# Designing a minibinder against the strand-and-loop face of a NifB/NifX family protein

One aspartate stands out on this site: it is the only charged residue on strands that otherwise present a mostly oily surface. Around it lie hydrophobic side chains, a glutamine, and loops rich in proline and glycine. A binder here has to cover grease without ignoring the charge in its midst.

The target is the NifB/NifX family molybdenum-iron cluster-binding protein from Parasutterella.

Target sequence: MRIAIPYEDGVVCQHFGKAPQFKIFDVQPQGVVESVVIDSEASGHEALAEFLAAQGVQAVICGGIGQGALVSLAQSGIDVLPGVTGNPDEVIEALIAGTLQPEGTGGCGCGCGGHHHEEHAGGCGCGCH

The binder is a 63-residue minibinder.

Starting design: SFAHYSIPQLERAIRRTARRVRILRRQVRENAGSKVARELRRRLRAAEFTLFALKVILMMRLN

The predicted pose of the binder on its target:
């Protein structure tokens, strides 16, 4: 089974459509067999979904993703888990172990993109620039 | 951990979790803008993560 994660500078890239690279994991019941980082060869969410499908990708784990990309991936038969941050290798290990947790409100959620960082107590506080 | 689930157990867990996701999505929609919406969205995301993990594990067992 192949899972792709948008990848930049060692972490999950928080903008699926702009990710320069993808880390593709070959996963079997015993764990990760192999992984490779590849350059993105497509522009636009339809072409990108087709590119990942051509790589044999069956699932995507990502941070931020637009509606158009979600639709395009679903049309290519690719399942998507958005709202994830951190190191892709650790994310995949946590997924297999069943310990992967949402980070959107409890951790650093760099994909949250909110301008409302002080209007109410406890907003999403993304410090990434 | 779901690593010890049989294929029938995984299939049952997927059906149960998918139903929970549908119910939570409705509850989030019905309570949009209320004080409970944040907690409902948190529960929804946890259920969505669980459903995704179960599907991945099932697919690995079938391949």
């Amino acid at each position: 089974m192949r899972i792709a994660i948008p990848y930049e500078d060692g972490v999950v890239c928080q903008h699926f459509g702009k990710a320069p690279q993808f880390k593709i994991f070959d996963v079997q019941p015993q764990g990760v067999v192999e992984s490779v980082v590849i350059d993105s060869e497509a522009s636009g969410h339809e072409a990108l979904a087709e590119f990942l499908a051509a790589q044999g990708v069956q699932a995507v784990i990502c941070g931020g993703i637009g509606q158009g990309a979600l639709v395009s991936l679903a049309q290519s038969g690719i399942d998507v888990l958005p709202g994830v941050t951190g190191n892709p290798d650790e994310v995949i290990e946590a997924l297999i172990a069943g310990t992967l947790q949402p980070e959107g409100t409890g951790g650093c959620g760099c994909g949250c993109g909110g301008h409302h960082h002080e209007e109410h107590a406890g907003g999403c506080g993304c410090g990434c620039h | 951990s779901f690593a010890h689930y049989s294929i029938p157990q995984l299939e049952r867990a997927i059906r149960r979790t998918a139903r929970r996701v549908r119910i939570l999505r409705r509850q989030v929609r019905e309570n949009a803008g209320s004080k409970v919406a944040r907690e409902l969205r948190r529960r929804l995301r946890a259920a969505e993560f669980t459903l995704f993990a179960l599907k991945v594990i099932l697919m690995m067992r079938l391949n």

The structures and binding outcomes described here are all computed; none has been measured.

The aspartate is D79 of the target. Its strand neighbors include M1, V27, A59, I61, V80 and L81, with L95 on a nearby helix and P29, G83, L100 and P102 in loops. The binder meets them mainly with its second helix. There F52 packs across A59, I61, D79, V80, L81 and L95, while F49 covers L81, V84, L100, Q101 and P102. M60 sits over M1, V27, Q28 and P29, and R45 hydrogen-bonds to the backbone of G83 and packs on P102. Each design below is compared with the running best at that point.

## F49M/A53T/M60Y

All three edits are on helix 2. F49 and M60 hold the broad contacts just described, and A53 only grazes L95. The triple edit is less likely to bind, by the model, so the starting design remains the running best. No reliable arrangement is predicted for the new side chains, so the contacts cannot explain the drop or divide the blame.

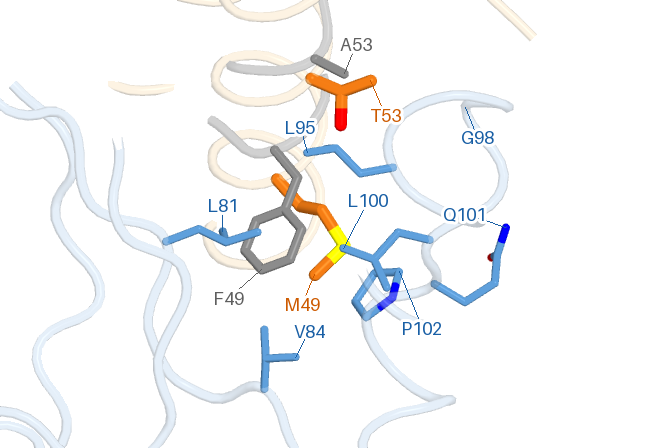
Close-up of F49M and A53T, with the old side chains gray, the new ones orange, and target residues including L81, L95, L100 and P102 blue. In every panel, a dashed line is a polar contact in that particular model; the text goes by what most predictions agree on, which may be fewer bonds.

## F49T/N63Q

F49 again gives up its wide hydrophobic footprint, this time to a small threonine. At the binder's C-terminal end, N63 lightly touches Q58. This design is more likely to bind, by the model, and becomes the running best. T49 keeps only L81 and L100, while Q63 packs on M1 and hydrogen-bonds to its backbone and to Q58. The longer amide side chain probably reaches partners that asparagine did not, but the pose also shifts and the two edits are not separated.

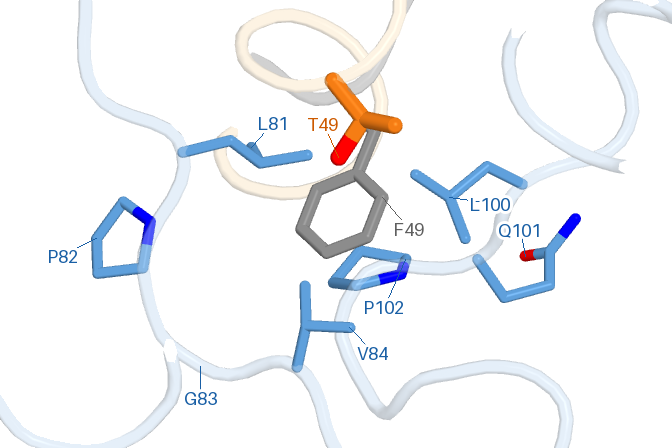
Close-up of F49T, with target residues L81, P82, G83, V84, L100, Q101 and P102.

## T49D/A53P

T49 packs on L81 and L100; A53 still brushes L95. The pair is predicted to be strongly deleterious, and the running best stands. D49 packs on L81 and P102, P53 touches L95 as lightly as alanine did, and the binder's K55 even gains a salt bridge with D79. Proline generally fits poorly within a helix, which may outweigh that gain, though the share due to T49D is unknown.

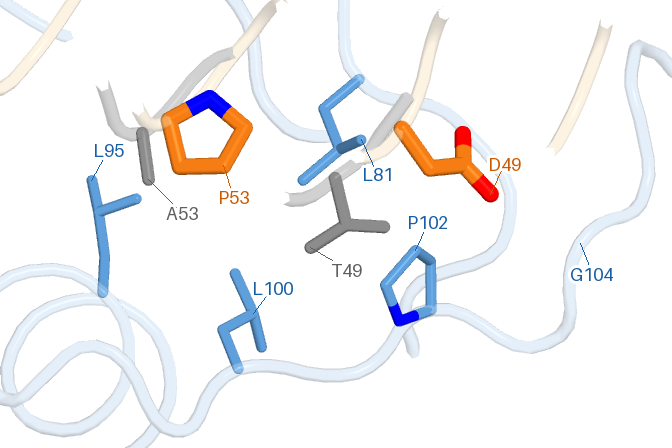
Close-up of T49D and A53P, with target residues L81, L95, L100, P102 and G104.

## F2E/M60E

F2, in the N-terminal loop, lightly touches G98. M60 packs on M1, V27, Q28 and P29. With both changed to glutamate, the design is far less likely to bind, by the model, and is not carried forward. Neither new side chain has a dependable predicted position. A likely reason is that a negative charge suits the largely hydrophobic surface under residue 60 badly.

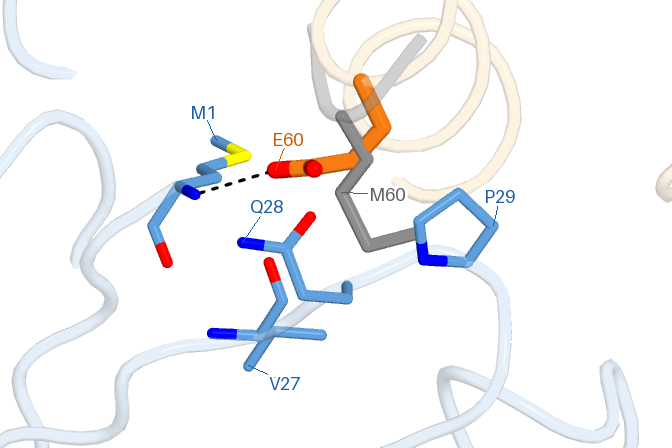
Close-up of M60E, with target residues M1, V27, Q28 and P29.

## F52L/M60I

Here both edits swap one hydrophobic residue for another. F52 spans A59, I61, D79, V80, L81 and L95, and M60 covers the M1 to P29 patch. The prediction is strongly deleterious; the running best is unchanged. With no trustworthy pose to read, shape is the best guess: leucine lacks the phenylalanine ring, and isoleucine is stiffer and more branched than methionine.

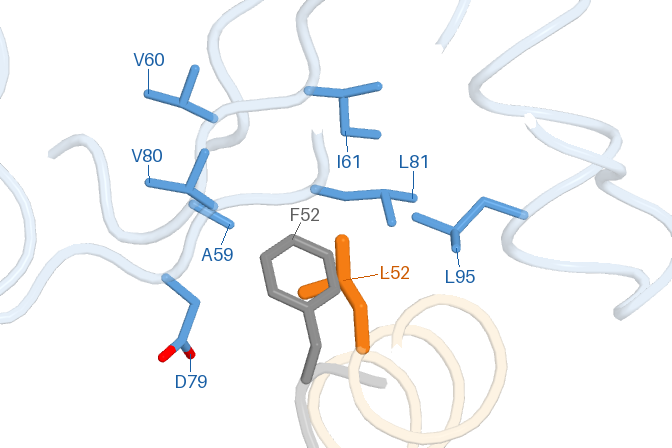
Close-up of F52L, with target residues A59, V60, I61, D79, V80, L81 and L95.

## R45Q/Q63E

R45 packs on P102 in the running best, and Q63 holds its hydrogen bonds to M1 and Q58. This design is predicted to be neutral, and the running best is kept. Q45 still packs on P102, T49 adds contact there, and E63 loses any steady hold on the target. The preserved packing at P102 may help offset that loss.

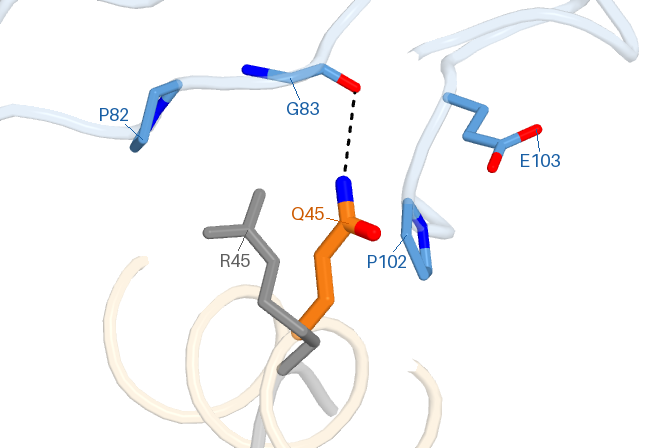
Close-up of R45Q, with target residues P82, G83, P102 and E103.

## A53E/Q63N

A53 lies lightly against L95, and Q63 hydrogen-bonds to M1 and Q58. By the model this pair is less likely to bind, leaving the running best in place. E53 grazes L95 and G98, N63 barely reaches M1, and the pose shifts. T49 exchanges L100 for P102, while K55 gains a salt bridge with D79. Asparagine's shorter side chain may explain its lost contacts, but not necessarily the whole drop, since losing them with Q63E was neutral.

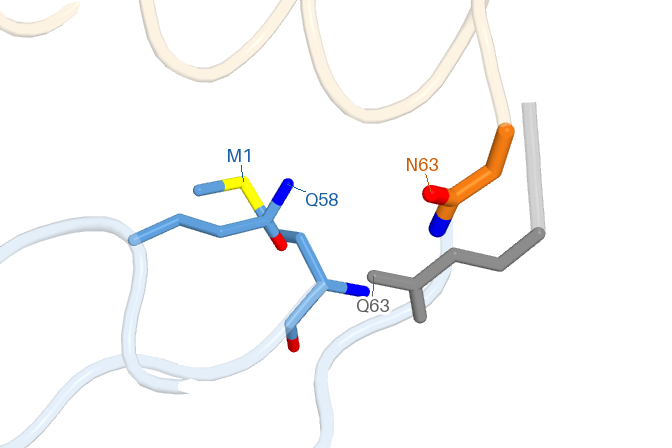
Close-up of Q63N, with target residues M1 and Q58.

## E48H/M60L

E48 only skims L81, while M60 packs on M1, V27, Q28 and P29. The design is predicted to be beneficial and is the new running best. H48 packs on L81 and hydrogen-bonds to the backbone of V80; L60 covers the same four residues as methionine. Q63 loses its firm contacts with M1. Histidine's added contacts plausibly help, although the effect of M60L is not isolated.

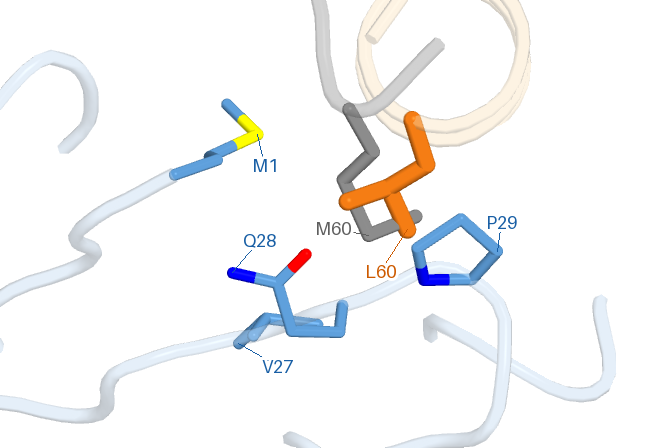
Close-up of M60L, with target residues M1, V27, Q28 and P29.

## M59K/L60M

M59 packs on M1, beside L60 and its M1 to P29 patch. Together the edits make the design less likely to bind, by the model, and the running best holds. Yet K59 keeps M1, hydrogen-bonds to the backbone of Q58 and forms a salt bridge with D79, while M60 retains all four contacts of leucine. Q63 also gains a hydrogen bond to Q58. F2 loses its packing on G98, but the contacts do not clearly explain the result.

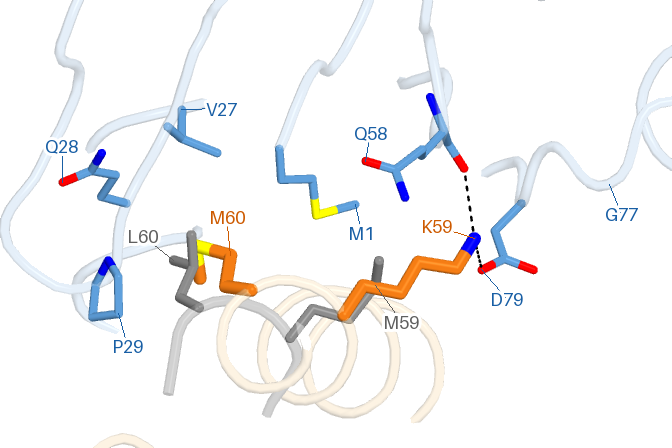
Close-up of L60M and M59K, with target residues M1, V27, Q28, P29, Q58, G77 and D79.

## F52W/Q63N

F52 remains the broadest contact, and Q63 now lies loosely near M1, V27, Q28 and P29. The outcome is predicted to be deleterious, so neither edit is kept. W52 holds A59, I61, V80, L81 and L95 but loses D79. N63 has no lasting contact, and T49 gains Q101. Tryptophan's larger ring system may fit this pocket less well than phenylalanine, though Q63N could contribute.

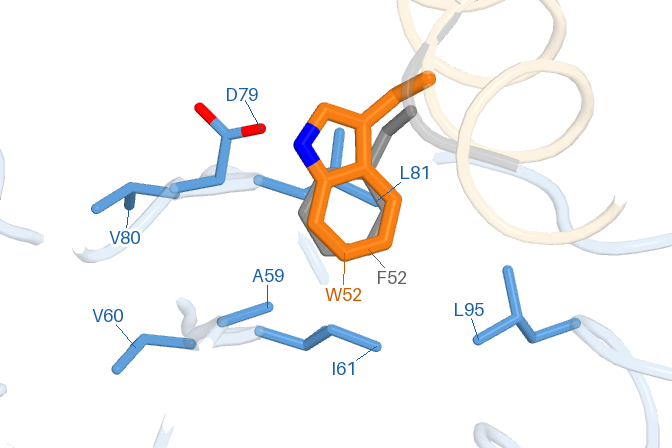
Close-up of F52W, with target residues A59, V60, I61, D79, V80, L81 and L95.

## F2Q/H48F/Q63F

F2 packs on G98, H48 packs on L81 and hydrogen-bonds to the V80 backbone, and Q63 makes only loose contacts. This triple edit is far less likely to bind, by the model; the running best survives. Q2 and F63 touch the target only lightly, F48 keeps L81 alone, and the pose shifts. S1 also loses its hydrogen bond to the backbone of A97. Phenylalanine cannot replace histidine's side-chain hydrogen bond, a probable part of the cost.

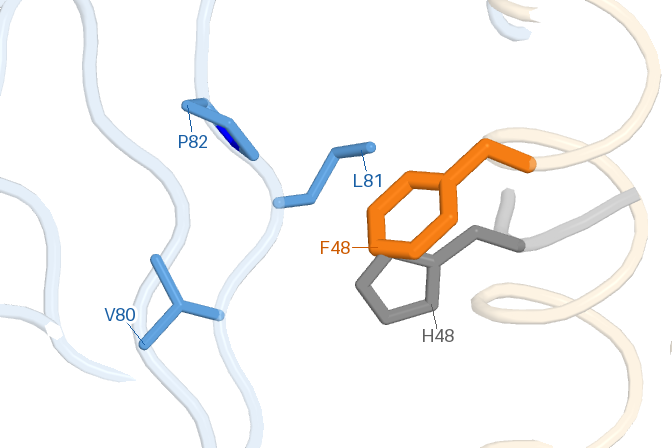
Close-up of H48F, with target residues V80, L81 and P82.

## T49N/L60S

T49 packs on L81, L100 and P102, and L60 on M1, V27, Q28 and P29. The pair is predicted to be deleterious and is set aside. N49 keeps only L100; S60 keeps Q28 and P29. The pose shifts, with R42 and A46 gaining P102 and A53 packing on L95, while S1 loses its hydrogen bond to A97 and V56 loses L95. Serine is probably too short and polar to cover the patch as leucine does.

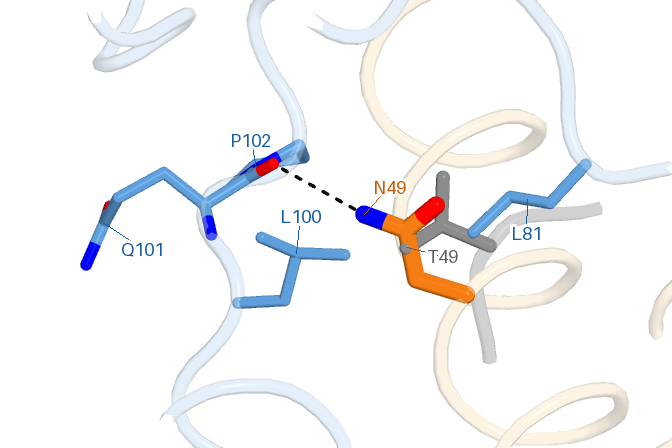
Close-up of T49N, with target residues L81, L100, Q101 and P102.

## A53R/L60Y

A53 skims L95, and L60 packs on the M1 to P29 patch. Replacing them with arginine and tyrosine is predicted to be strongly deleterious, and the running best does not change. The model offers no firm placement for either. Both side chains are much larger than those they replace, so crowding is a reasonable suspicion.

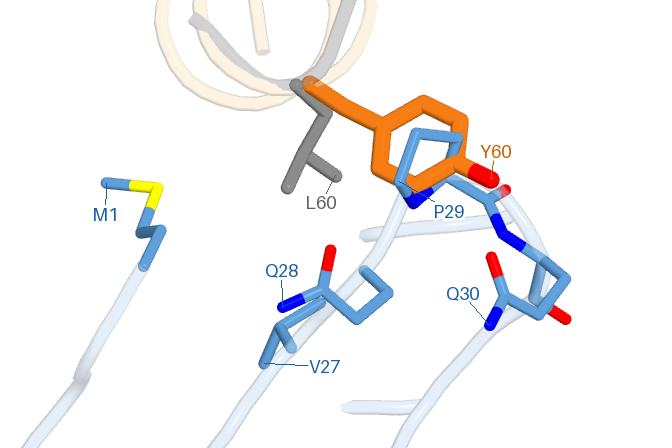
Close-up of L60Y, the variant laid onto the earlier design's pose, with target residues M1, V27, Q28, P29 and Q30.

## S1Y/Q63L

S1 hydrogen-bonds to the backbone of A97, and Q63 rests lightly on M1, V27, Q28 and P29. The design is far less likely to bind, by the model, and is dropped. Y1 packs on G98 in place of the hydrogen bond, and L63 packs on P29. These modest changes do not explain so large a fall.

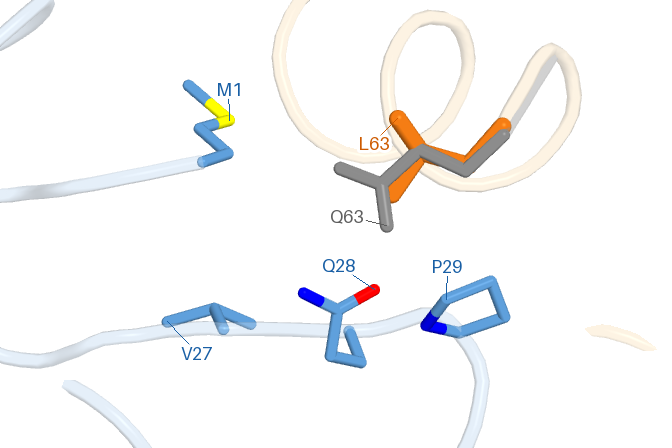
Close-up of Q63L, with target residues M1, V27, Q28 and P29.

## I57F/M59K/L60M

The M59K/L60M pair returns, joined by an edit at I57, which lightly touches L95, I96 and G98. M59 packs on M1, and L60 on M1, V27, Q28 and P29. This combination is predicted to be beneficial and becomes the running best. F57 packs on P29 and I96, K59 reaches D79 and the backbones of Q58 and G77, and M60 keeps its patch. The pose shifts: F52 adds V60 and K55 adds D79, but S1, F2 and V56 lose contacts. Because the pair alone was deleterious, the comparison favors I57F in this company, plausibly through its larger aromatic surface.

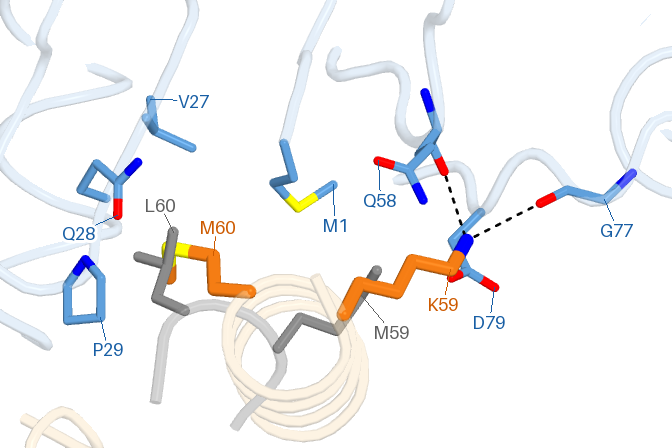
Close-up of L60M and M59K, with target residues M1, V27, Q28, P29, Q58, G77 and D79.

## R41T/R45I/F52I

R41 has no steady target contact. R45 packs on P102 and hydrogen-bonds to the P82 backbone, while F52 spans A59 through L95. The triple edit is predicted to be strongly deleterious, so the running best remains. No usable pose emerges. Isoleucine lacks both arginine's charge and phenylalanine's ring, so both interface sites may suffer.

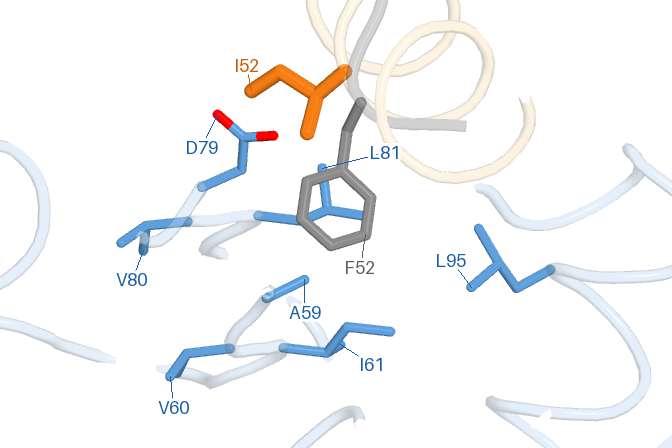
Close-up of F52I, with target residues A59, V60, I61, D79, V80, L81 and L95.

## A13G/Q27L/A46E

A13 and Q27, on helix 1, lie off the target; A46 on helix 2 brushes P102. The result is predicted to be neutral, and the running best is retained. E46 packs on P102, and the pose shifts so that H48 trades packing on L81 for a hydrogen bond to the V80 backbone. Those changes may simply balance.

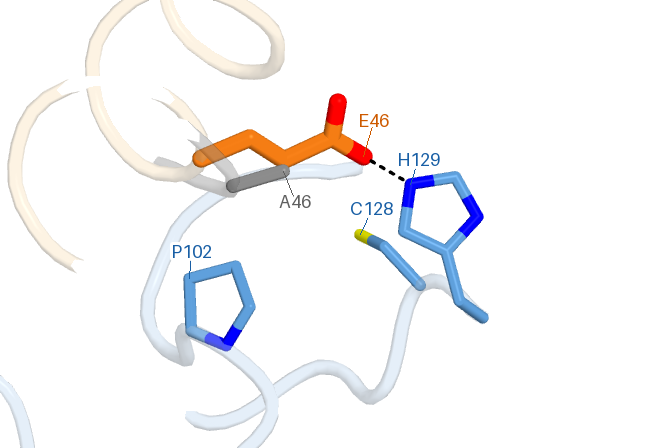
Close-up of A46E, with target residues P102, C128 and H129.

## A32R/R38A/T50E

None of these three residues steadily touches the target. The design is predicted to be neutral and does not displace the running best. The pose shifts, but the new side chains also stay clear of the target, which probably explains the small effect.

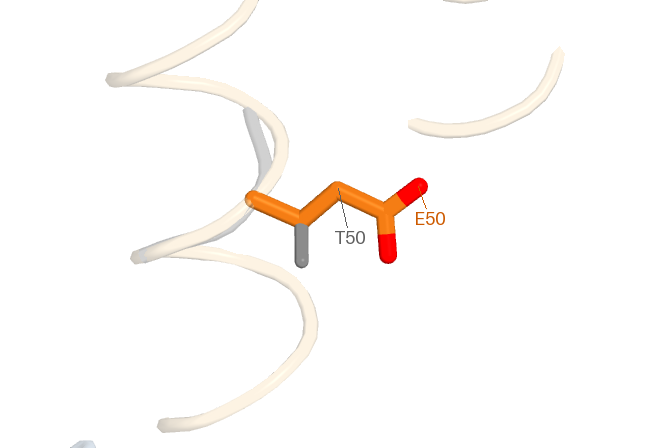
Close-up of T50E, where no target residue is close enough to be drawn.

## The overall best

The best design is the one reached with I57F/M59K/L60M. Against the start it carries E48H, F49T, I57F, M59K and N63Q, with M60 restored, and it is far more likely to bind, by the model.

Final design: SFAHYSIPQLERAIRRTARRVRILRRQVRENAGSKVARELRRRLRAAHTTLFALKVFLKMRLQ

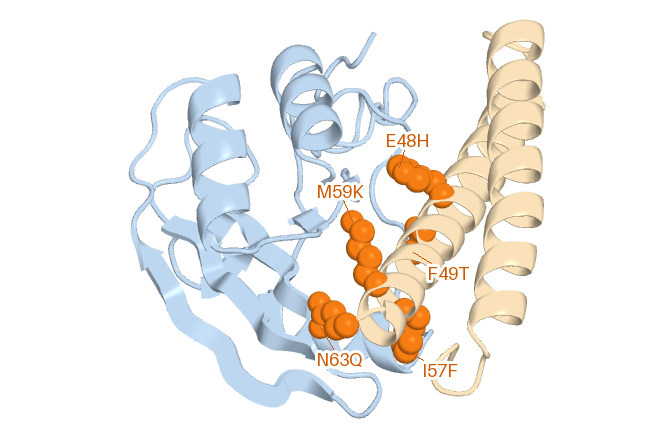
The whole final complex, with the target pale blue, the binder pale orange, and side chains that differ from the start shown as orange spheres.

## What this target wants from a binder

The predictions favor a phenylalanine at 52, over the strand surface from A59 to L81 and against L95. Leucine, tryptophan and isoleucine all appear in losing designs, though always with other edits. Position 60 needs a long, flexible hydrophobic side chain over M1, V27, Q28 and P29: methionine and leucine both occur in winning designs, while tyrosine, glutamate, isoleucine and serine occur only in losing ones.

Around the rim, small T49 is favored over the methionine, aspartate and asparagine tried there. H48 suits L81 and the nearby backbone, and F57 adds cover on P29 and I96. R45 serves P82 and P102; glutamine was tolerated there alongside Q63E, but isoleucine appeared in a large loss.

For D79, lysines at 55 and 59 supply the matching charge. That salt bridge is not enough alone, since it also appears in losing designs. At 63, glutamine can bond with M1 and Q58; glutamate was neutral in company, while asparagine, phenylalanine and leucine came with losses.

Keep alanine at 53, where threonine, proline, glutamate and arginine all accompanied losses. Avoid acids or short polar groups on the M1 to P29 patch, and expect little from edits that never meet the target.